Q: The target is N-acetylmuramic acid 6-phosphate etherase from Escherichia coli.

Target sequence: MWSPTNEKLHVRQVNIVKNATGCNAEQAEAALIACERNCKTAIVMVLKNLDAAEAKKRLDQHGGFIRQVLDKE

Starting nanobody, numbered sequentially along its chain: QVKLEESGGGLVQAGGSLRLSCAASGSTALINSMGWFRQAPGKEREFVADIRFVRERTYYADSVKGRFTIYRDNYKNTVYLQMNSLKPEDTAVYYCNAKILGSSEQYWGQGTQVTVSS

Predicted starting complex, target first:
């Protein structure tokens, strides 16, 4: 469901992912759509080149701490 | 849909060099990485090199570090693999690969043969 309030939230989510990764808005939106708009998962998808399921799995294995997922490589 | 087109393969003597190219066309906006894999006869396909498009980081298999360089052109839909100091062990079909952000989809080229004679 879309609304003016959802649009504002969606823009904020896109900006969070863009600022955290350096990707553009189209890339951020694609990652967010694929992971049910979880910003941490989207960031991991972009930076670790993982699909949404694998990115979520990596986050769950590290207690949801994105820095720990990004440092493991 | 993404189409990958490799070029630059051929026959070269040991110690020589080749440069492979892979041009991506079609719906390329969401490509997150492109790279190279290779497969020698009777062996499994193995990773060679990868370049990530966001923050442009490069990754190499240990067997090619220092000899191969992956890089991207200024227009960003073509990647190259500069292969120096080639050995007979590098003989394989080299496949270009692209991964798409937001999807589990990968795209593969048809492959280009590299043959290194001793």
């Amino acid at each position: 469901m879309w609304s003016p309030t959802n649009e504002k939230l969606h823009v904020r989510q896109v900006n969070i992912v863009k600022n955290a990764t350096g990707c553009n808005a189209e890339q951020a939106e694609a990652a967010l759509i694929a992971c049910e708009r979880n910003c941490k998962t989207a960031i991991v998808m972009v930076l670790k080149n993982l699909d949404a399921a694998e990115a979520k799995k990596r986050l769950d294995q590290h207690g949801g701490f994105i820095r720990q997922v990004l440092d493991k490589e | 849909q993404v189409k990958l087109e490799e070029s630059g393969g051929g026959l070269v003597q040991a110690g020589g060099s080749l440069r492979l190219s892979c041009a991506a066309s079609g719906s390329t906006a969401l490509i997150n990485s492109m790279g190279w894999f290779r497969q020698a006869p009777g062996k499994e396909r193995e990773f060679v090199a990868d370049i990530r498009f966001v923050r442009e980081r490069t990754y190499y298999a240990d067997s090619v570090k220092g000899r191969f360089t992956i890089y991207r052109d200024n227009y960003k839909n073509t990647v190259y693999l500069q292969m120096n100091s080639l050995k007979p062990e590098d003989t394989a079909v080299y496949y270009c690969n692209a991964k798409i952000l937001g999807s589990s989809e990968q795209y593969w080229g048809q492959g280009t043969q590299v043959t290194v004679s001793s």

A: All structures and outcomes here are computed predictions about the binding interface, not measurements.

Q: What does R52S do in the nanobody's CDR2?

A: The variant is predicted to bind more weakly than its parent, the starting design. Arginine rests against target N49, while serine keeps no steady contact. Binder R55 also loses its hydrogen bond to the backbone of target T21, and binder L101 its packing on target M45. Serine is probably too short to reach.

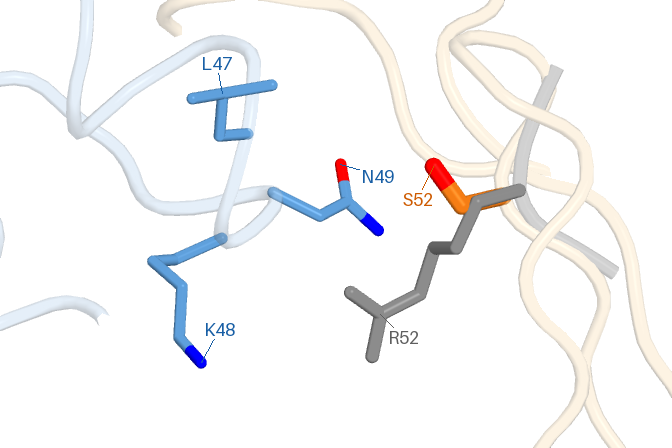
R52S near target L47, K48 and N49, with the old side chain gray, the new one orange and target residues blue. Throughout, dashed lines are the polar contacts of just the one model drawn; the description keeps to bonds found in a majority of the models.

Q: What about V54F, in the same loop?

A: Predicted affinity is lower. Valine sits against target T21, C23 and V46; phenylalanine trades T21 for Q27. New hydrogen bonds join the binder's A29 backbone to target Q27 and binder R52 to the target's K48 backbone. However, binder R55 loses its bond to target T21, and binder L30 and L101 lose packing on target E26 and M45, respectively. The ring seems to shift the surrounding fit.

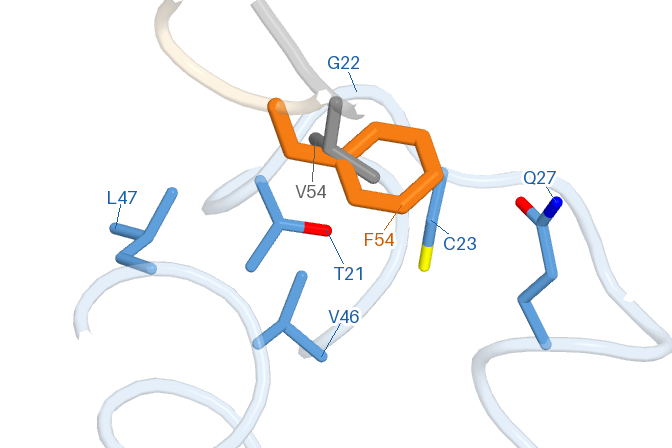
V54F with target T21, C23, Q27 and V46.

Q: How does L101F in CDR3 fare?

A: It comes out far behind in the prediction. Leucine nestles among target Q27, A31, M45 and V46, a largely hydrophobic patch. With phenylalanine, the model cannot place the nanobody reliably, which suggests that a broad, rigid ring does not fit there.

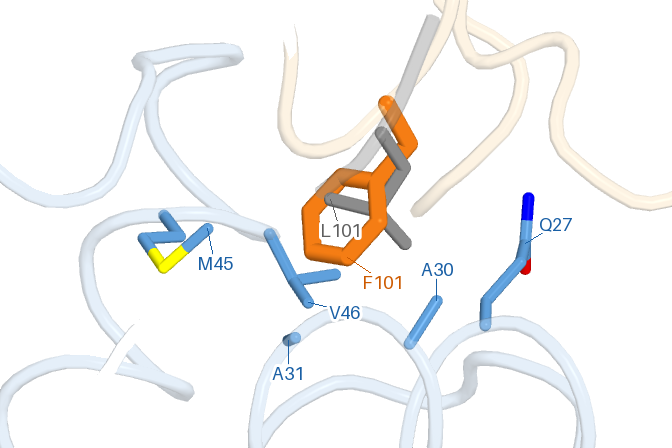
L101F with target Q27, A30, A31, M45 and V46.

Q: And proline at position 52, R52P?

A: The calculation disfavors it. Like serine, proline gives up the contact with target N49. Binder V54 comes away from target T21, and binder R55 loses both bonds to the target backbone. Binder A29 gains packing on target E26, and the binder's I31 backbone bonds to target Q27, but these apparently do not compensate. Both replacements suggest that R52 helps seat CDR2.

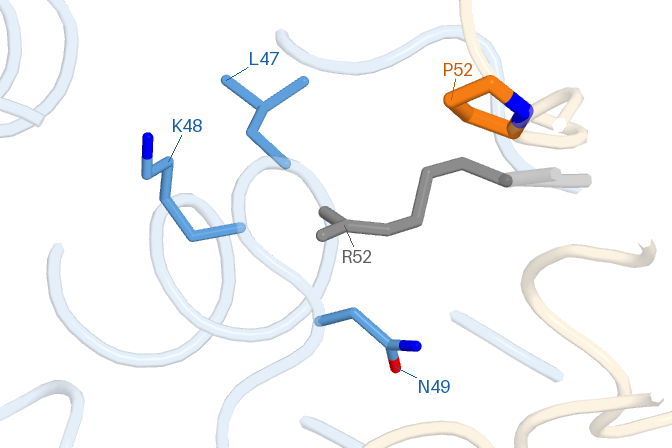
R52P beside target L47, K48 and N49.

Q: What happens with K99T in CDR3?

A: This variant is less likely to bind, by the model. Lysine only grazes target N49, whereas threonine forms a hydrogen bond to it. The contacts do not explain the decline, and they show that an added hydrogen bond is no guarantee of improvement.

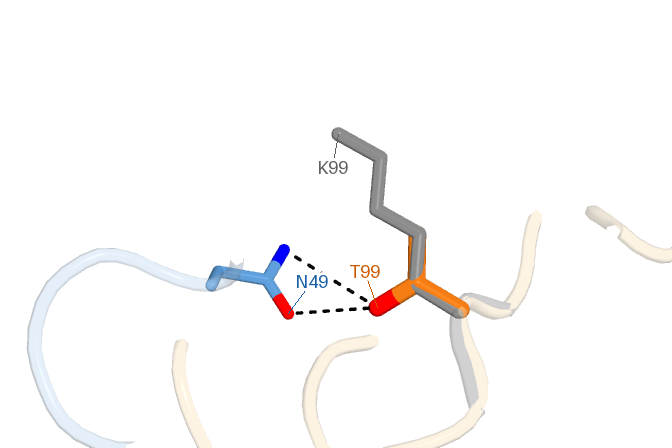
K99T beside target N49.

Q: What about K99N at that position?

A: It is also predicted to bind more weakly than the parent. Asparagine brushes target N49 much as lysine does. Both replacements shorten the side chain and remove a positive charge, so either property may matter.

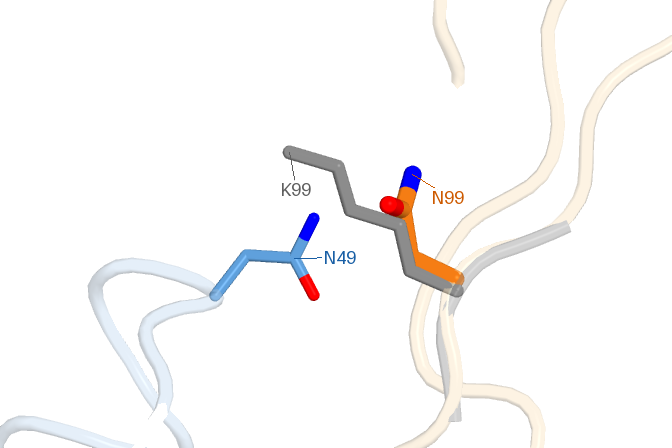
K99N beside target N49.

Q: In CDR1, what is the effect of N32D?

A: Predicted affinity is much lower. The parent's asparagine makes hydrogen bonds to target N49 and the backbone of target V46; the variant has no dependable bound arrangement. Aspartate is similar in shape, but it is charged and cannot donate a hydrogen bond, so the amide probably matters.

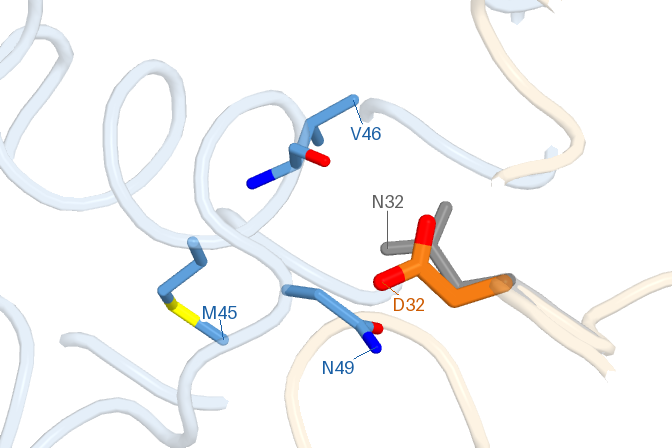
N32D, laid onto the parent's pose, with target M45, V46 and N49.

Q: How does D50Q in CDR2 compare with the parent?

A: It falls behind in the prediction. Both side chains make only glancing contact with target N49, and elsewhere binder L101 stops packing against target M45. The effect may be indirect, since the local contacts offer no clear cause.

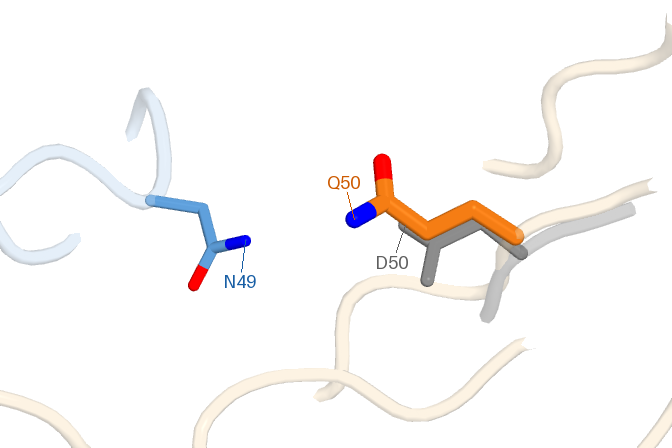
D50Q beside target N49.

Q: What does R55L do, further along CDR2?

A: The variant is disfavored by the calculation. Arginine hydrogen-bonds to the backbone of target A20 and T21 and lies against target L47. Leucine, whose side chain cannot make those bonds, merely skims T21 and L47. Binder L101 also loses packing on target A31 and M45, so R55 may steady more than its own loop.

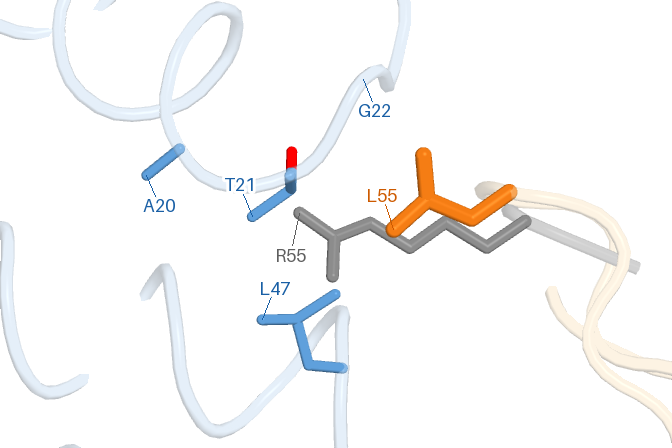
R55L with target A20, T21, G22 and L47.

Q: And I100V in CDR3?

A: This variant is predicted to bind more tightly and becomes the parent. Neither isoleucine nor valine is in steady contact with the target, so contacts do not account for the gain. The smaller side chain might help the loop settle around neighboring binder L101.

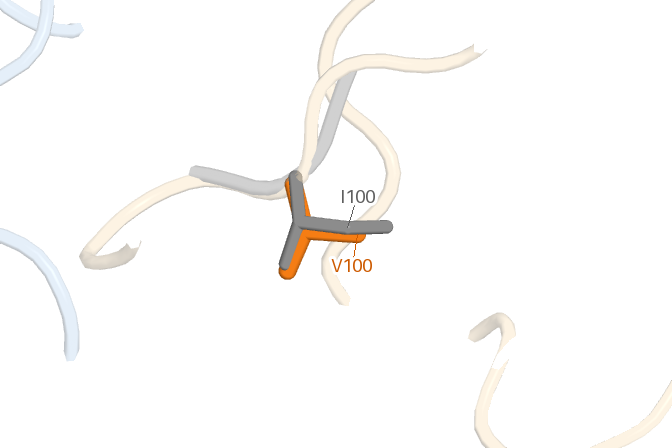
I100V, with no target residue close enough to be drawn.

Q: With V100 in place, what does L30W do in CDR1?

A: It is far less likely to bind, by the model. Leucine lies along a target helix, against E26, Q27 and A30. With tryptophan, no convincing complex emerges, plausibly because the double ring is too bulky for that spot.

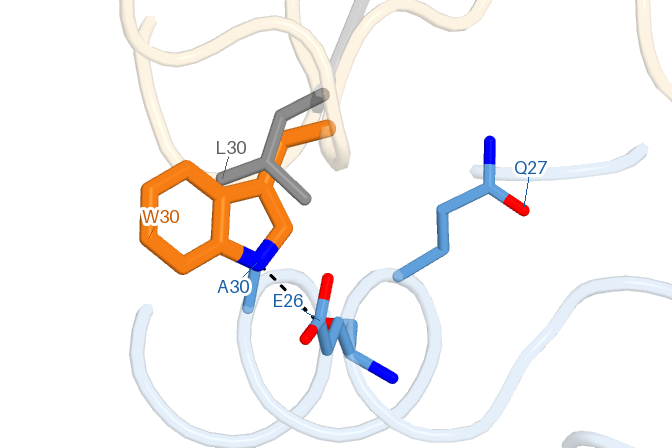
L30W with target E26, Q27 and A30.

Q: How does L101F fare on this parent?

A: Again it is strongly disfavored by the calculation. Leucine still meets target Q27, A31, M45 and V46, and phenylalanine again leaves the nanobody's placement uncertain. Trimming the adjacent residue apparently makes no room for the ring.

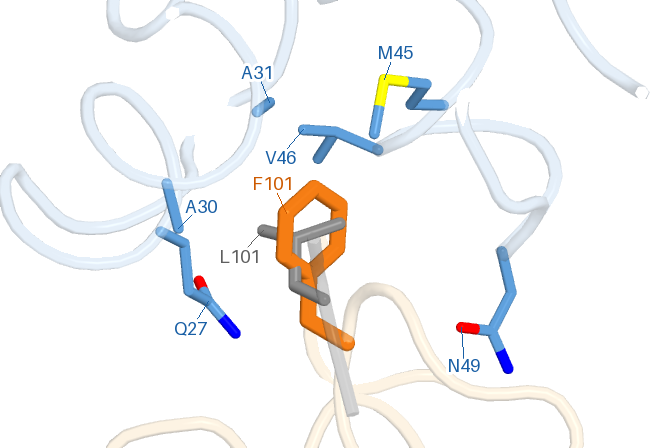
L101F with target Q27, A30, A31, M45, V46 and N49.

Q: What about N32I in CDR1?

A: The variant is predicted to bind much more weakly. Isoleucine's side chain cannot replace asparagine's hydrogen bonds to target N49 and the target's V46 backbone, and the model finds no reliable binding mode. Together with N32D, this points to a need for a neutral, polar group that can donate a hydrogen bond.

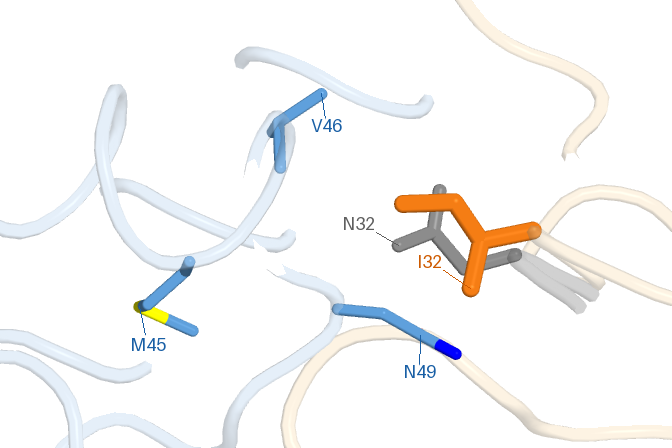
N32I with target M45, V46 and N49.

Q: What happens with G102L in CDR3?

A: It lands far behind the parent in the prediction. Glycine lightly touches target A30, A34 and M45, while the leucine variant cannot be positioned with confidence. The loop may pass too close to the target to allow a large side chain, or it may need glycine's backbone freedom.

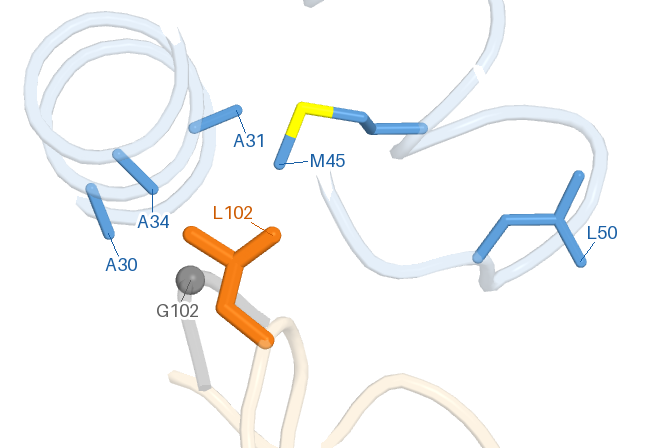
G102L with target A30, A31, A34, M45 and L50.

Q: And next door, L101I?

A: Predicted affinity is higher, and the mutation joins I100V in the parent. Isoleucine keeps leucine's packing on target Q27 and A31, adds A30, and gives up M45 and V46. It has the same size but branches nearer the backbone, which may suit the helix face formed by those small alanines without the bulk of phenylalanine.

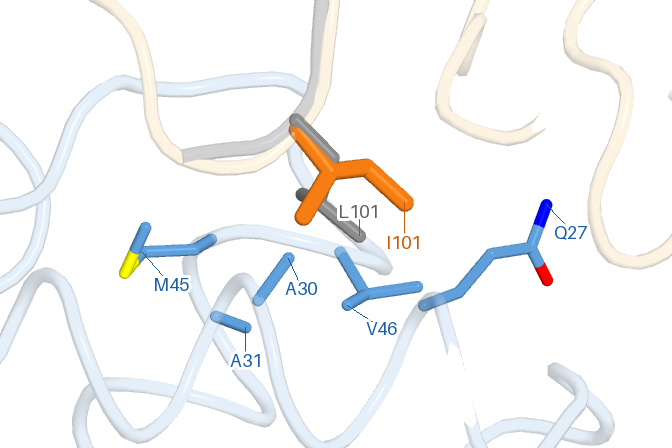
L101I with target Q27, A30, A31, M45 and V46.

Q: Back in CDR2, what does V54T do?

A: It is predicted to bind more weakly than the new parent. Threonine retains valine's contacts with target T21 and V46 but loses C23, and binder R55 no longer leans on target T21. A hydroxyl in place of a methyl probably suits this mostly nonpolar patch less well. With V54F, that suggests a preference for something both small and hydrophobic.

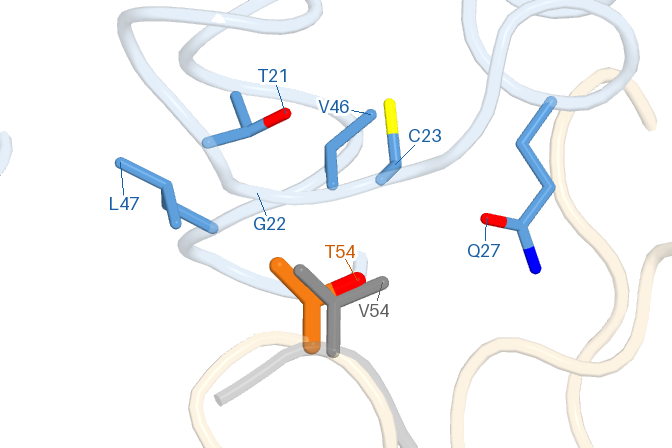
V54T with target T21, C23, Q27 and V46.

Q: How about its neighbor, R55N?

A: The calculation disfavors this variant. Arginine bonds to the backbone of target A20 and T21 and packs against target T21 and L47, while asparagine holds no lasting contact. Since leucine also falls behind, the position seems to need long reach together with hydrogen-bond donors.

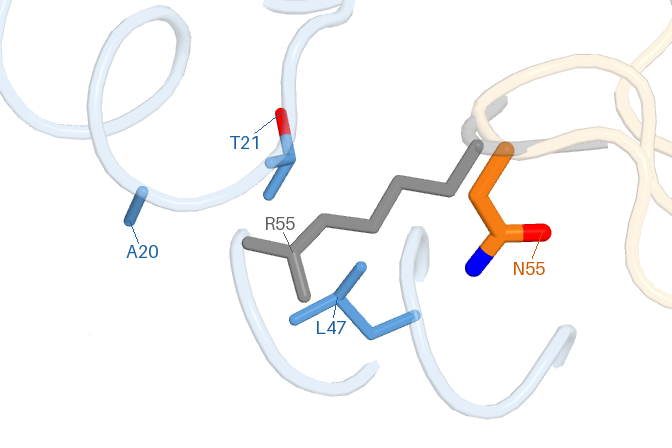
R55N with target A20, T21 and L47.

Q: What is the outcome of L30H in CDR1?

A: Predicted affinity is far lower. Histidine stays against target E26 and A30 but loses leucine's packing on target Q27, which gains a hydrogen bond from the binder's I31 backbone. That modest change hardly explains so large a drop. Taken with L30W, it suggests that this surface prefers an aliphatic side chain to a ring.

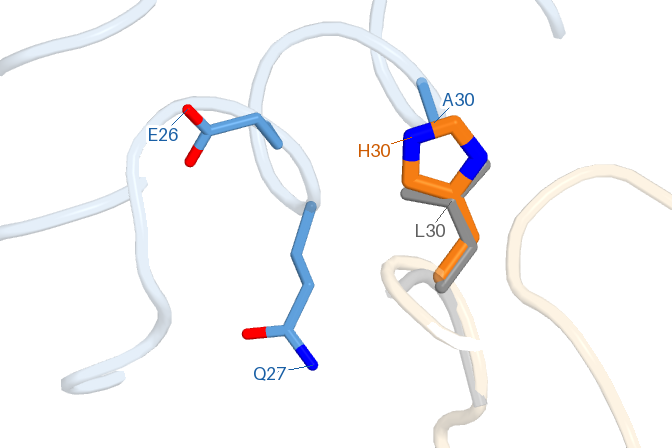
L30H with target E26, Q27 and A30.

Q: What does Q106D do in CDR3?

A: It comes out ahead in the prediction and is carried forward. Neither glutamine nor aspartate touches the target consistently, so the contacts leave the gain unexplained. An effect on loop shape or overall charge is possible.

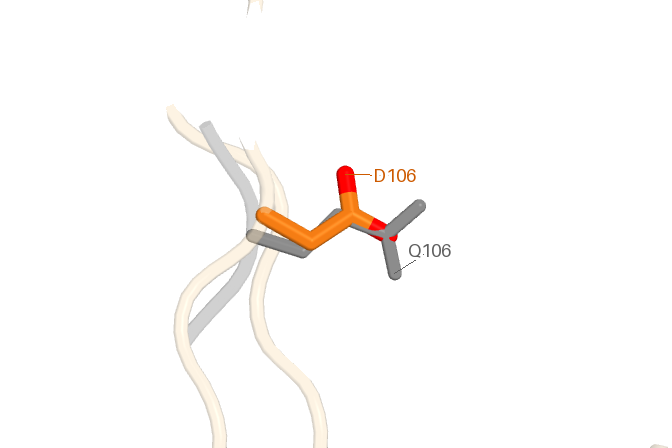
Q106D, with no target residue near enough to be drawn.

Q: Which design is best overall?

A: The one combining I100V, L101I and Q106D. It is predicted to bind far more tightly than the start, and its interface is modelled with confidence.

Its sequence is: QVKLEESGGGLVQAGGSLRLSCAASGSTALINSMGWFRQAPGKEREFVADIRFVRERTYYADSVKGRFTIYRDNYKNTVYLQMNSLKPEDTAVYYCNAKVIGSSEDYWGQGTQVTVSS

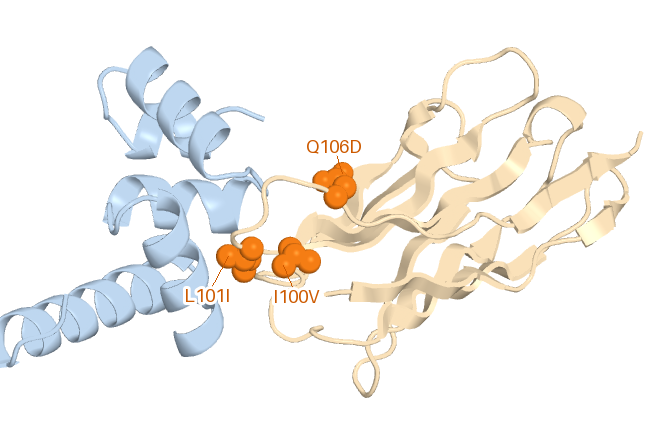
The whole final complex, with the target pale blue, the binder pale orange and the side chains changed by I100V, L101I and Q106D as orange spheres.

Q: What does this target want from a binder?

A: The predictions favor compact aliphatic packing alongside well-placed hydrogen bonds. Binder L30 and I101 cover the target helix bearing E26, Q27, A30 and A31, with isoleucine preferred to leucine at 101. A small hydrophobic residue at binder position 54 meets target C23 and V46.

On the polar side, they favor a neutral amide at binder position 32, bonding to target N49 and the V46 backbone, and a long arginine at 55, reaching the backbone of target A20 and T21. Binder R52 and K99 both rest against target N49 in the best design and, like binder D50, are preferred to the replacements tried. Binder S33 bonds to target N49 and binder S104 lies against target D51, though neither position is tested.

The calculation weighs most heavily against rings at binder positions 30 and 101, loss of the amide at 32, and bulk in place of G102. It also disfavors a ring or hydroxyl at 54 and shorter residues at 52, 55 and 99. The mutations it favors are modest ones in CDR3: one reshapes a hydrophobic contact, and two lie at positions with no steady target contact.